# A helical minibinder against a lipocalin-like domain

A methionine, with its long, flexible, nonpolar side chain, lay on a strand in the middle of the binding site. Around it were leucines, threonines and glycines, with two acidic residues to one side. The target was a lipocalin-like domain-containing protein from Hyphomonadaceae.

Target sequence: MSGQKDMSGLWSGEFRYDANGECVNFTAMLTEIDGKLCGTTLEPVTFGPLLGYEPEYDATVRGDRCGQHVLLSKRYTPDTGIIQPDLIYCGAVDASFTRFTGRWSFSEDARISGTFTLSRVSTRTGASLAVQLAAGA

Starting binder, 93 residues: MTEEEREIKEIIRVLKKWVEIQKIKIRDVAEYGTQEERKAMLEISKVFLRVVRDNVSGIPEKYRELFKDELRELQKTIDEFEELIEELEEELQ

The binder laid two helices across the site. Trp18 on the first and Phe48 and Val51 on the second met that methionine, the target's Met29, while the binder's Arg13 and Lys17 paired with the target's Glu56. Each variant was made from the best design so far, called the template, and compared with it. All structures and outcomes were computed, not measured, so the effects on binding are computational predictions that no experiment has tested.

## Around the target's Met29

With tryptophan in place of Val51, on the binder's second helix, the first variant ranked far lower than the starting design. Valine had fitted against the target's Ser8, Gly9 and Met29. The indole kept Gly9 and Met29 but exchanged Ser8 for Leu10, and the binder's Arg13 lost its salt bridge to the target's Glu56. The large ring probably did not fit without shifting the binder.

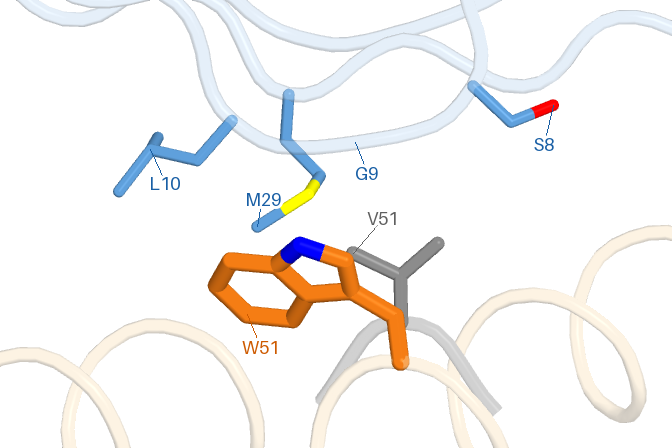
Tryptophan (orange) in place of Val51 (gray), with the target's Ser8, Gly9, Leu10 and Met29 in blue. Each close-up shows one of several predicted models, with close polar atoms joined by dashes; the text counts only contacts that most of the models share.

Asparagine in place of Leu15, on the first helix, underperformed badly in silico. Leucine had only grazed the target's Met29, and asparagine made no lasting contact. Farther away, the binder's Asn55 and Ser57 lost hydrogen bonds to the target's Thr123 and Arg124, and its Ile59 left Thr123. Leu15 may therefore have supported the binder's own helix packing, a job poorly suited to a polar amide.

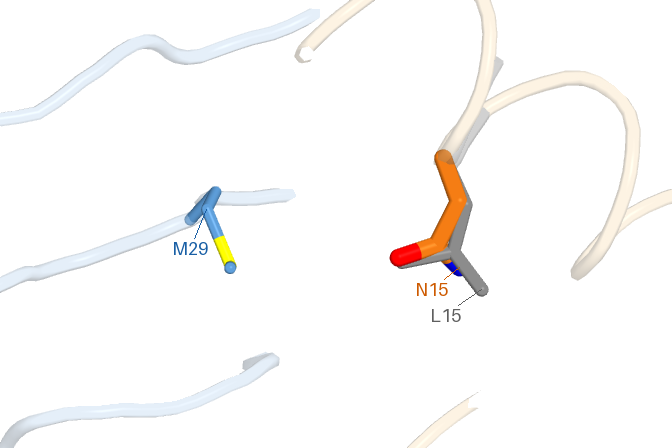
Asparagine in place of Leu15, near the target's Met29.

## The rim and the target's Thr123 loop

A variant with aspartate in place of both Glu7 and Glu43 outperformed the template in silico. On the first helix, Glu7 had rested on the target's Leu129, whereas the shorter Asp7 just brushed Leu133. Position 43, on the second helix, stayed at the fringe of the target's Ile33. The binder's Asn55 gained contact with the target's Leu10, and its Lys17 lost the salt bridge to Glu56. These shifts offered no clear explanation, and the comparison could not separate the edits. Both were carried forward.

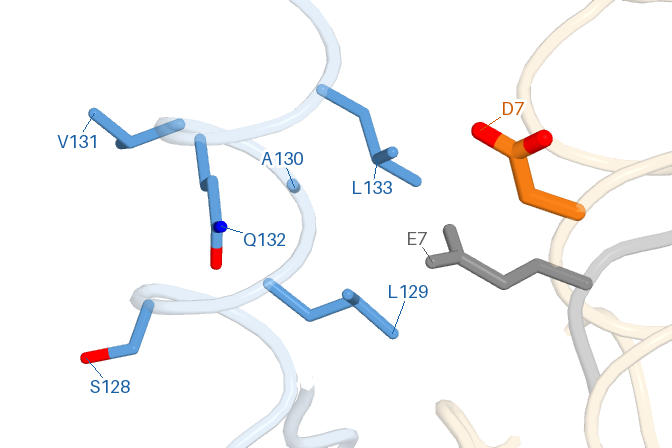
Aspartate in place of Glu7, beside the target's stretch from Ser128 to Leu133.

Leucine in place of Asn55, late in the second helix, was predicted to bind more tightly. Asparagine had touched the target's Leu10 and made two hydrogen bonds with Thr123. Leucine kept the one made by the binder's backbone and packed against both residues, so a nonpolar side chain seemed worth more here than the amide's hydrogen bond. Among other shifts, the binder's Lys17 paired with the target's Asp58 and its Asp7 reached Ser128. Leu55 joined the template.

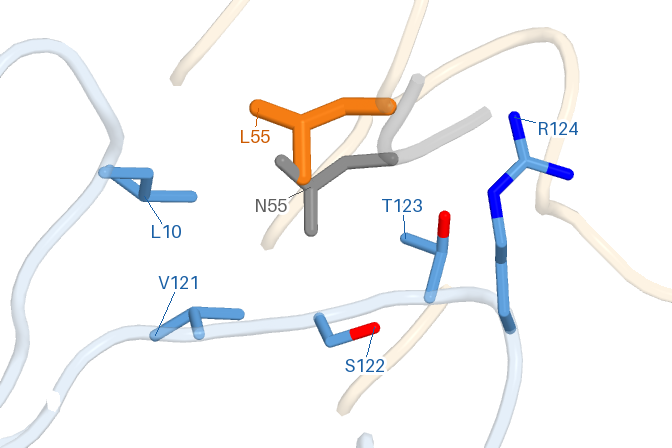
Leucine in place of Asn55, with the target's Leu10 and Val121 through Arg124.

## The acidic patch and the start of the first helix

Alanine in place of Arg13 made the modelled interaction much weaker. From the first helix, arginine had formed a salt bridge with the target's Glu56, which a methyl group could neither reach nor neutralize. The neighboring bridge from the binder's Lys17 to the target's Asp58 vanished too. Losing both charge pairs was the likely cost.

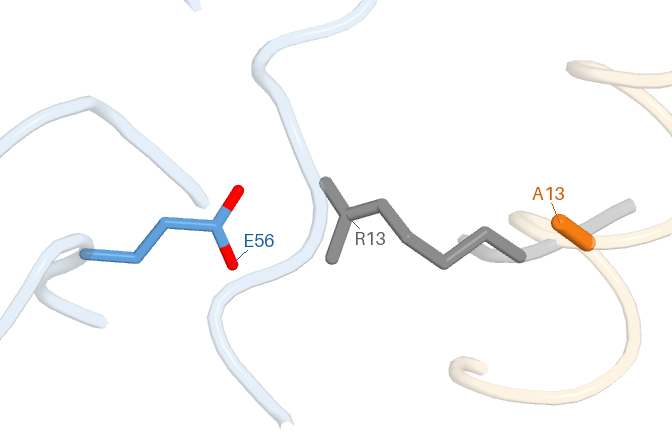
Alanine in place of Arg13, with the target's Glu56.

One helical turn along, glutamate in place of Lys17 was far inferior by the score. Lysine had done two jobs, laying its hydrocarbon stem on the target's Leu42 and offering its charged tip to Asp58. Glutamate did neither, and it brought a negative charge close to the target's Glu56, where repulsion would be expected.

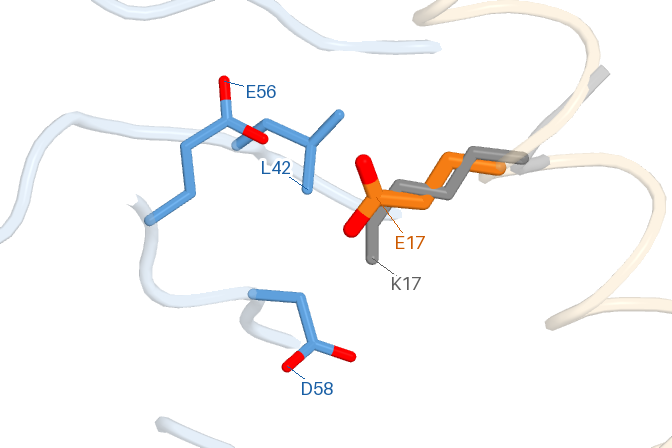
Glutamate in place of Lys17, with the target's Leu42, Glu56 and Asp58.

Aspartate in place of Glu4 left the ranking about where it was. Near the binder's N-terminus, glutamate had no stable partner, and aspartate merely skimmed the target's Leu129. The binder's Asp7 lost its contact with the target's Ser128, which suggested that this contact was worth little.

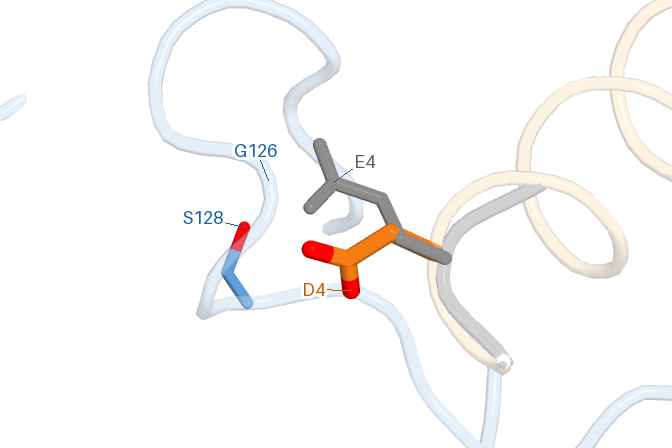
Aspartate in place of Glu4, near the target's Gly126 and Ser128.

Valine in place of Glu3 also performed on a par with the template. Neither side chain held on to the target, so removing the charge disturbed no pairing. A new contact between the binder's Glu10 and the target's Leu129 brought no evident benefit.

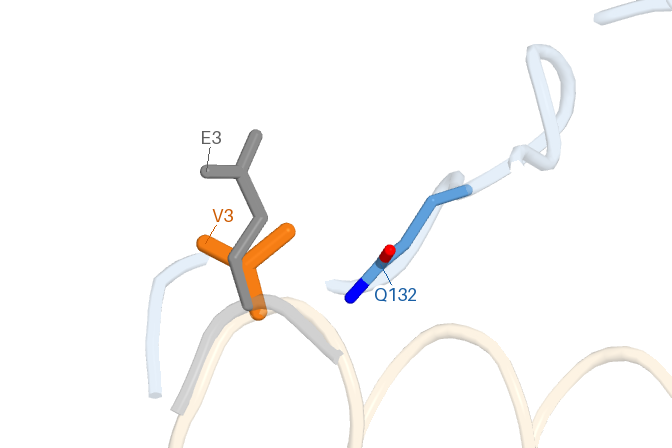
Valine in place of Glu3, with the target's Gln132.

With asparagine in place of Lys17, the binder was predicted to bind far more weakly. The short, neutral amide scarcely reached the target's Leu42 and could not form the salt bridge with Asp58. Repulsion alone was thus unlikely to explain the glutamate result, since both replacements had given up lysine's length and positive charge. Lys17 stayed in the template.

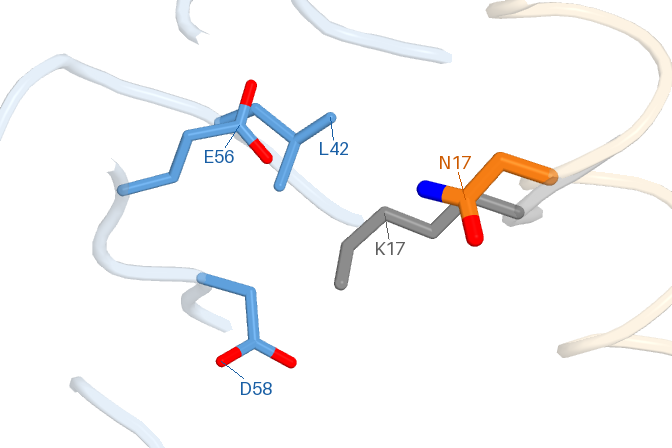
Asparagine in place of Lys17, with the target's Leu42, Glu56 and Asp58.

## The central strands and their borders

Phenylalanine in place of Trp18, in the middle of the first helix, was superior by the score. The smaller ring covered the same target residues as the indole: Leu10, Thr27, Ala28, Met29, Thr40, Thr41 and Leu42. The binder's Ile21 now packed on the target's Thr40 and Asp58, and its Lys25 hydrogen-bonded to the Gly39 backbone, although Lys17 lost its bridge to Asp58. A more compact aromatic group plausibly let the helix settle better on the strands. Phe18 was carried forward.

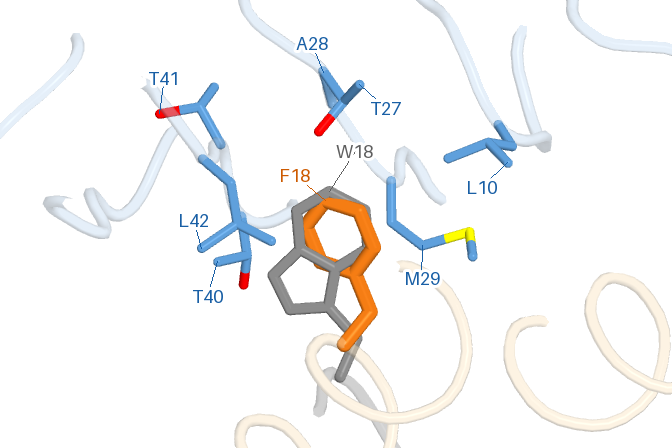
Phenylalanine in place of Trp18, with the target's Leu10, Thr27 through Met29, and Thr40 through Leu42.

Threonine in place of Val47 made no appreciable difference to predicted binding. On the second helix, valine had touched the target's Thr31 and Ile33. Threonine, similar in shape but carrying a hydroxyl, kept only Thr31, which the binder's Phe48 no longer contacted. This border apparently tolerated some polarity, though the template kept valine.

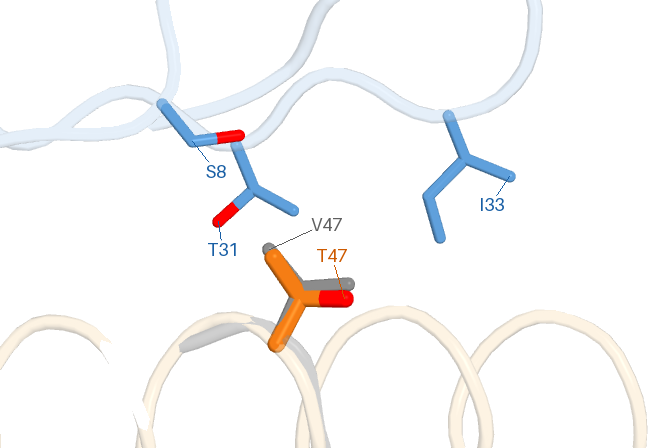
Threonine in place of Val47, with the target's Ser8, Thr31 and Ile33.

The variant with isoleucine in place of Val14 ranked level with the template. Valine had packed on the target's Leu10 from the first helix, while isoleucine made only glancing contacts with Leu10, Thr27 and Leu42. The extra carbon seemed to find no pocket to fill.

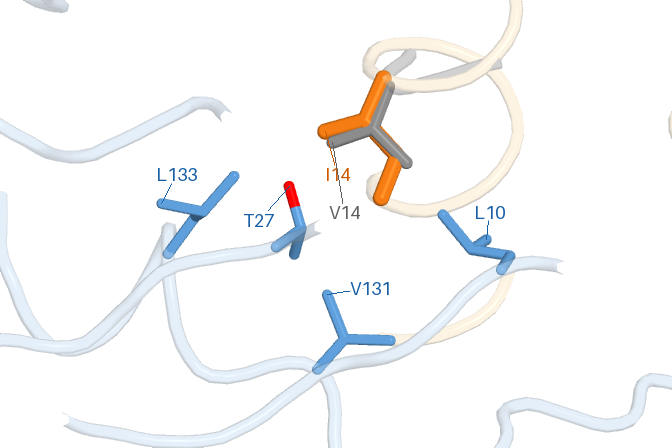
Isoleucine in place of Val14, with the target's Leu10, Thr27, Val131 and Leu133.

Alanine in place of Glu10, together with phenylalanine in place of Pro60, gave a comparable result in silico. The binder's Glu10 had lacked a regular partner, and alanine there packed on the target's Leu133. In the loop after the second helix, proline had lightly touched the target's Thr123, but phenylalanine made no persistent contact. The binder's Ser57 also lost its hydrogen bond to the target's Arg124. Small gains and losses may have cancelled, and neither edit was kept.

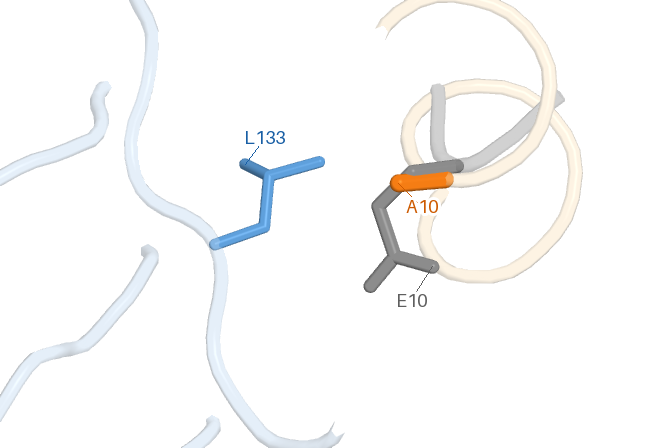
Alanine in place of Glu10, beside the target's Leu133.

Proline in place of Glu4, combined with threonine in place of Ile44, left the modelled interaction essentially unchanged. Position 4 stayed clear of the target, near the start of a helix, where proline is often tolerated. On the second helix, threonine retained isoleucine's contacts with the target's Thr31 and Cys38, so a smaller branched side chain appeared sufficient.

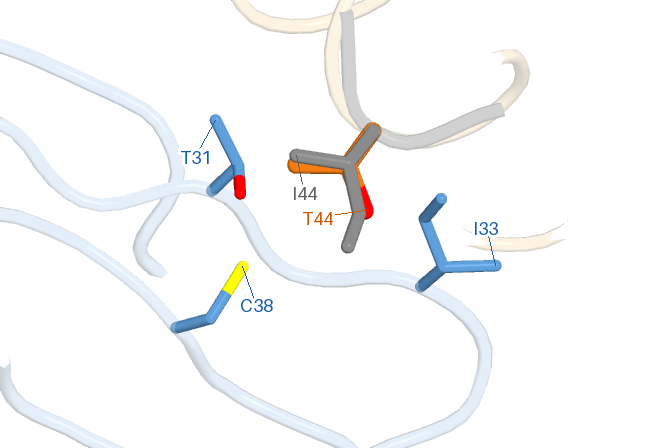
Threonine in place of Ile44, with the target's Thr31, Ile33 and Cys38.

Alanine in place of Val14 was roughly equal to the template by the score, although it gave up valine's contact with the target's Leu10. With both a larger and a smaller side chain tolerated, this position probably contributed little. The template retained Val14.

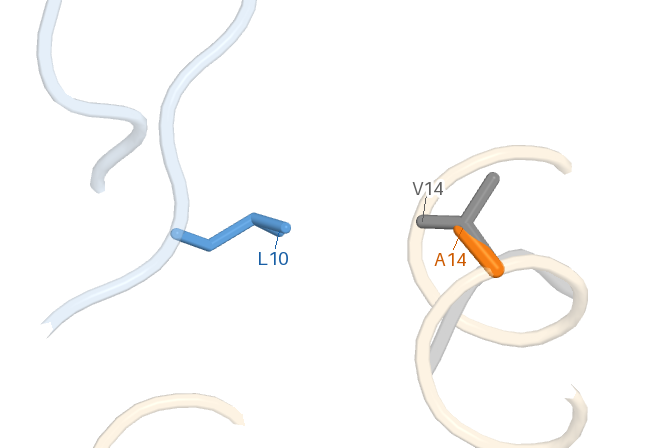
Alanine in place of Val14, with the target's Leu10.

## The edges near the target's Ile33 and Gly39

Glutamate in place of Asp43 restored the starting residue and ranked about the same. Either acid only brushed the target's Ile33. This pointed to Asp7 as the more likely source of the earlier double edit's gain, although the template had changed in the meantime.

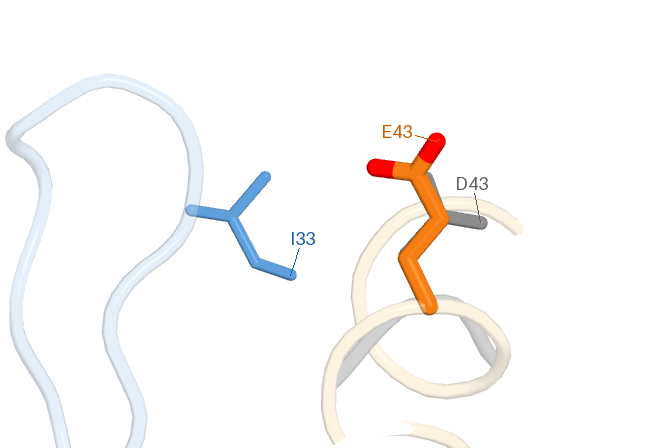
Glutamate in place of Asp43, near the target's Ile33.

Serine in place of Asp43 likewise had little effect on predicted binding. It made the same faint contact with the target's Ile33, a nonpolar residue with no charge to complement. Neither length nor charge seemed to matter among these side chains, and Asp43 remained.

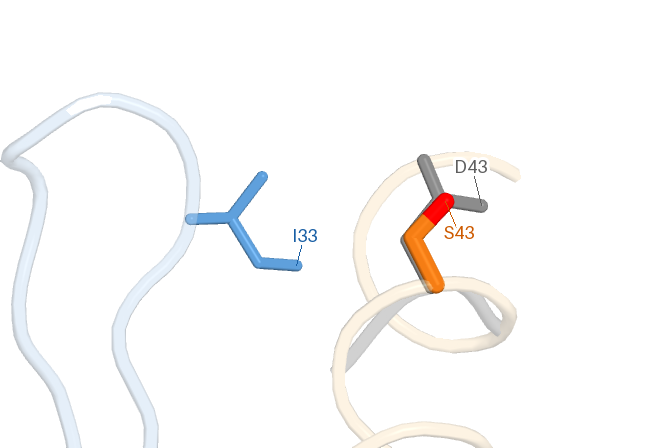
Serine in place of Asp43, near the target's Ile33.

Glutamate in place of Lys25, late in the first helix, matched the template closely in silico. Lysine had hydrogen-bonded to the target's Thr40 and Gly39 backbone, whereas glutamate lost both bonds and only skirted Thr60. Meanwhile, the binder's Lys17 regained a salt bridge with the target's Glu56. That may have compensated, or the lost bonds may have added little. Lys25 was retained.

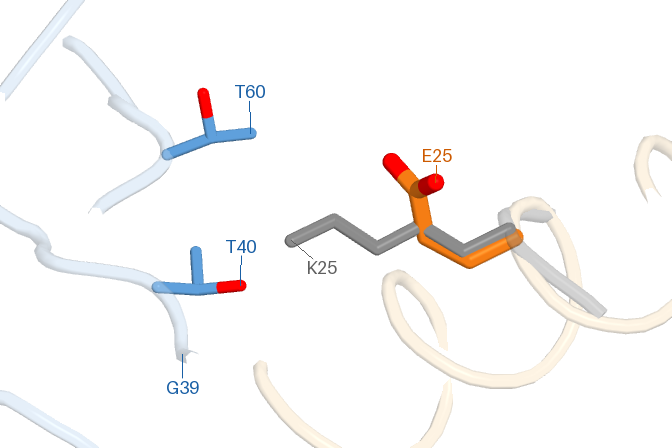
Glutamate in place of Lys25, with the target's Gly39, Thr40 and Thr60.

## The whole interface

The best design carried Asp7, Phe18, Asp43 and Leu55. It ranked far higher than the starting binder, and its interface was predicted with confidence.

Final binder: MTEEERDIKEIIRVLKKFVEIQKIKIRDVAEYGTQEERKAMLDISKVFLRVVRDLVSGIPEKYRELFKDELRELQKTIDEFEELIEELEEELQ

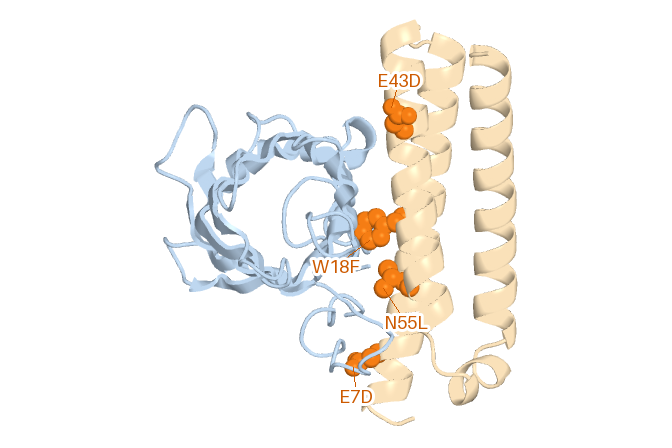
The final complex, with the target in pale blue, the binder in pale orange and the side chains that differ from the start as orange spheres.

The predictions favored a closely fitted nonpolar center. At binder position 18, phenylalanine suited the surface around the target's Met29 and Leu42 better than tryptophan. Position 51 favored compact valine over tryptophan against the target's Gly9, and position 55 favored leucine over asparagine between the target's Leu10 and Thr123. The binder's Ile11, Ile21, Phe48 and Ile59 added packing but were never varied.

Beside that center, the models favored long, positive side chains at binder positions 13 and 17, facing the target's Glu56 and Asp58. In the final model, Arg13 held the salt bridge and Lys17 lay on the target's Leu42. Binder positions 3, 4, 14, 25, 43, 44 and 47 tolerated the replacements tried, while aspartate at 7 was a tentative preference. The changes to avoid, by these predictions, were a bulky ring at 51, a polar replacement for Leu15, and short or acidic side chains opposite the target's acidic patch.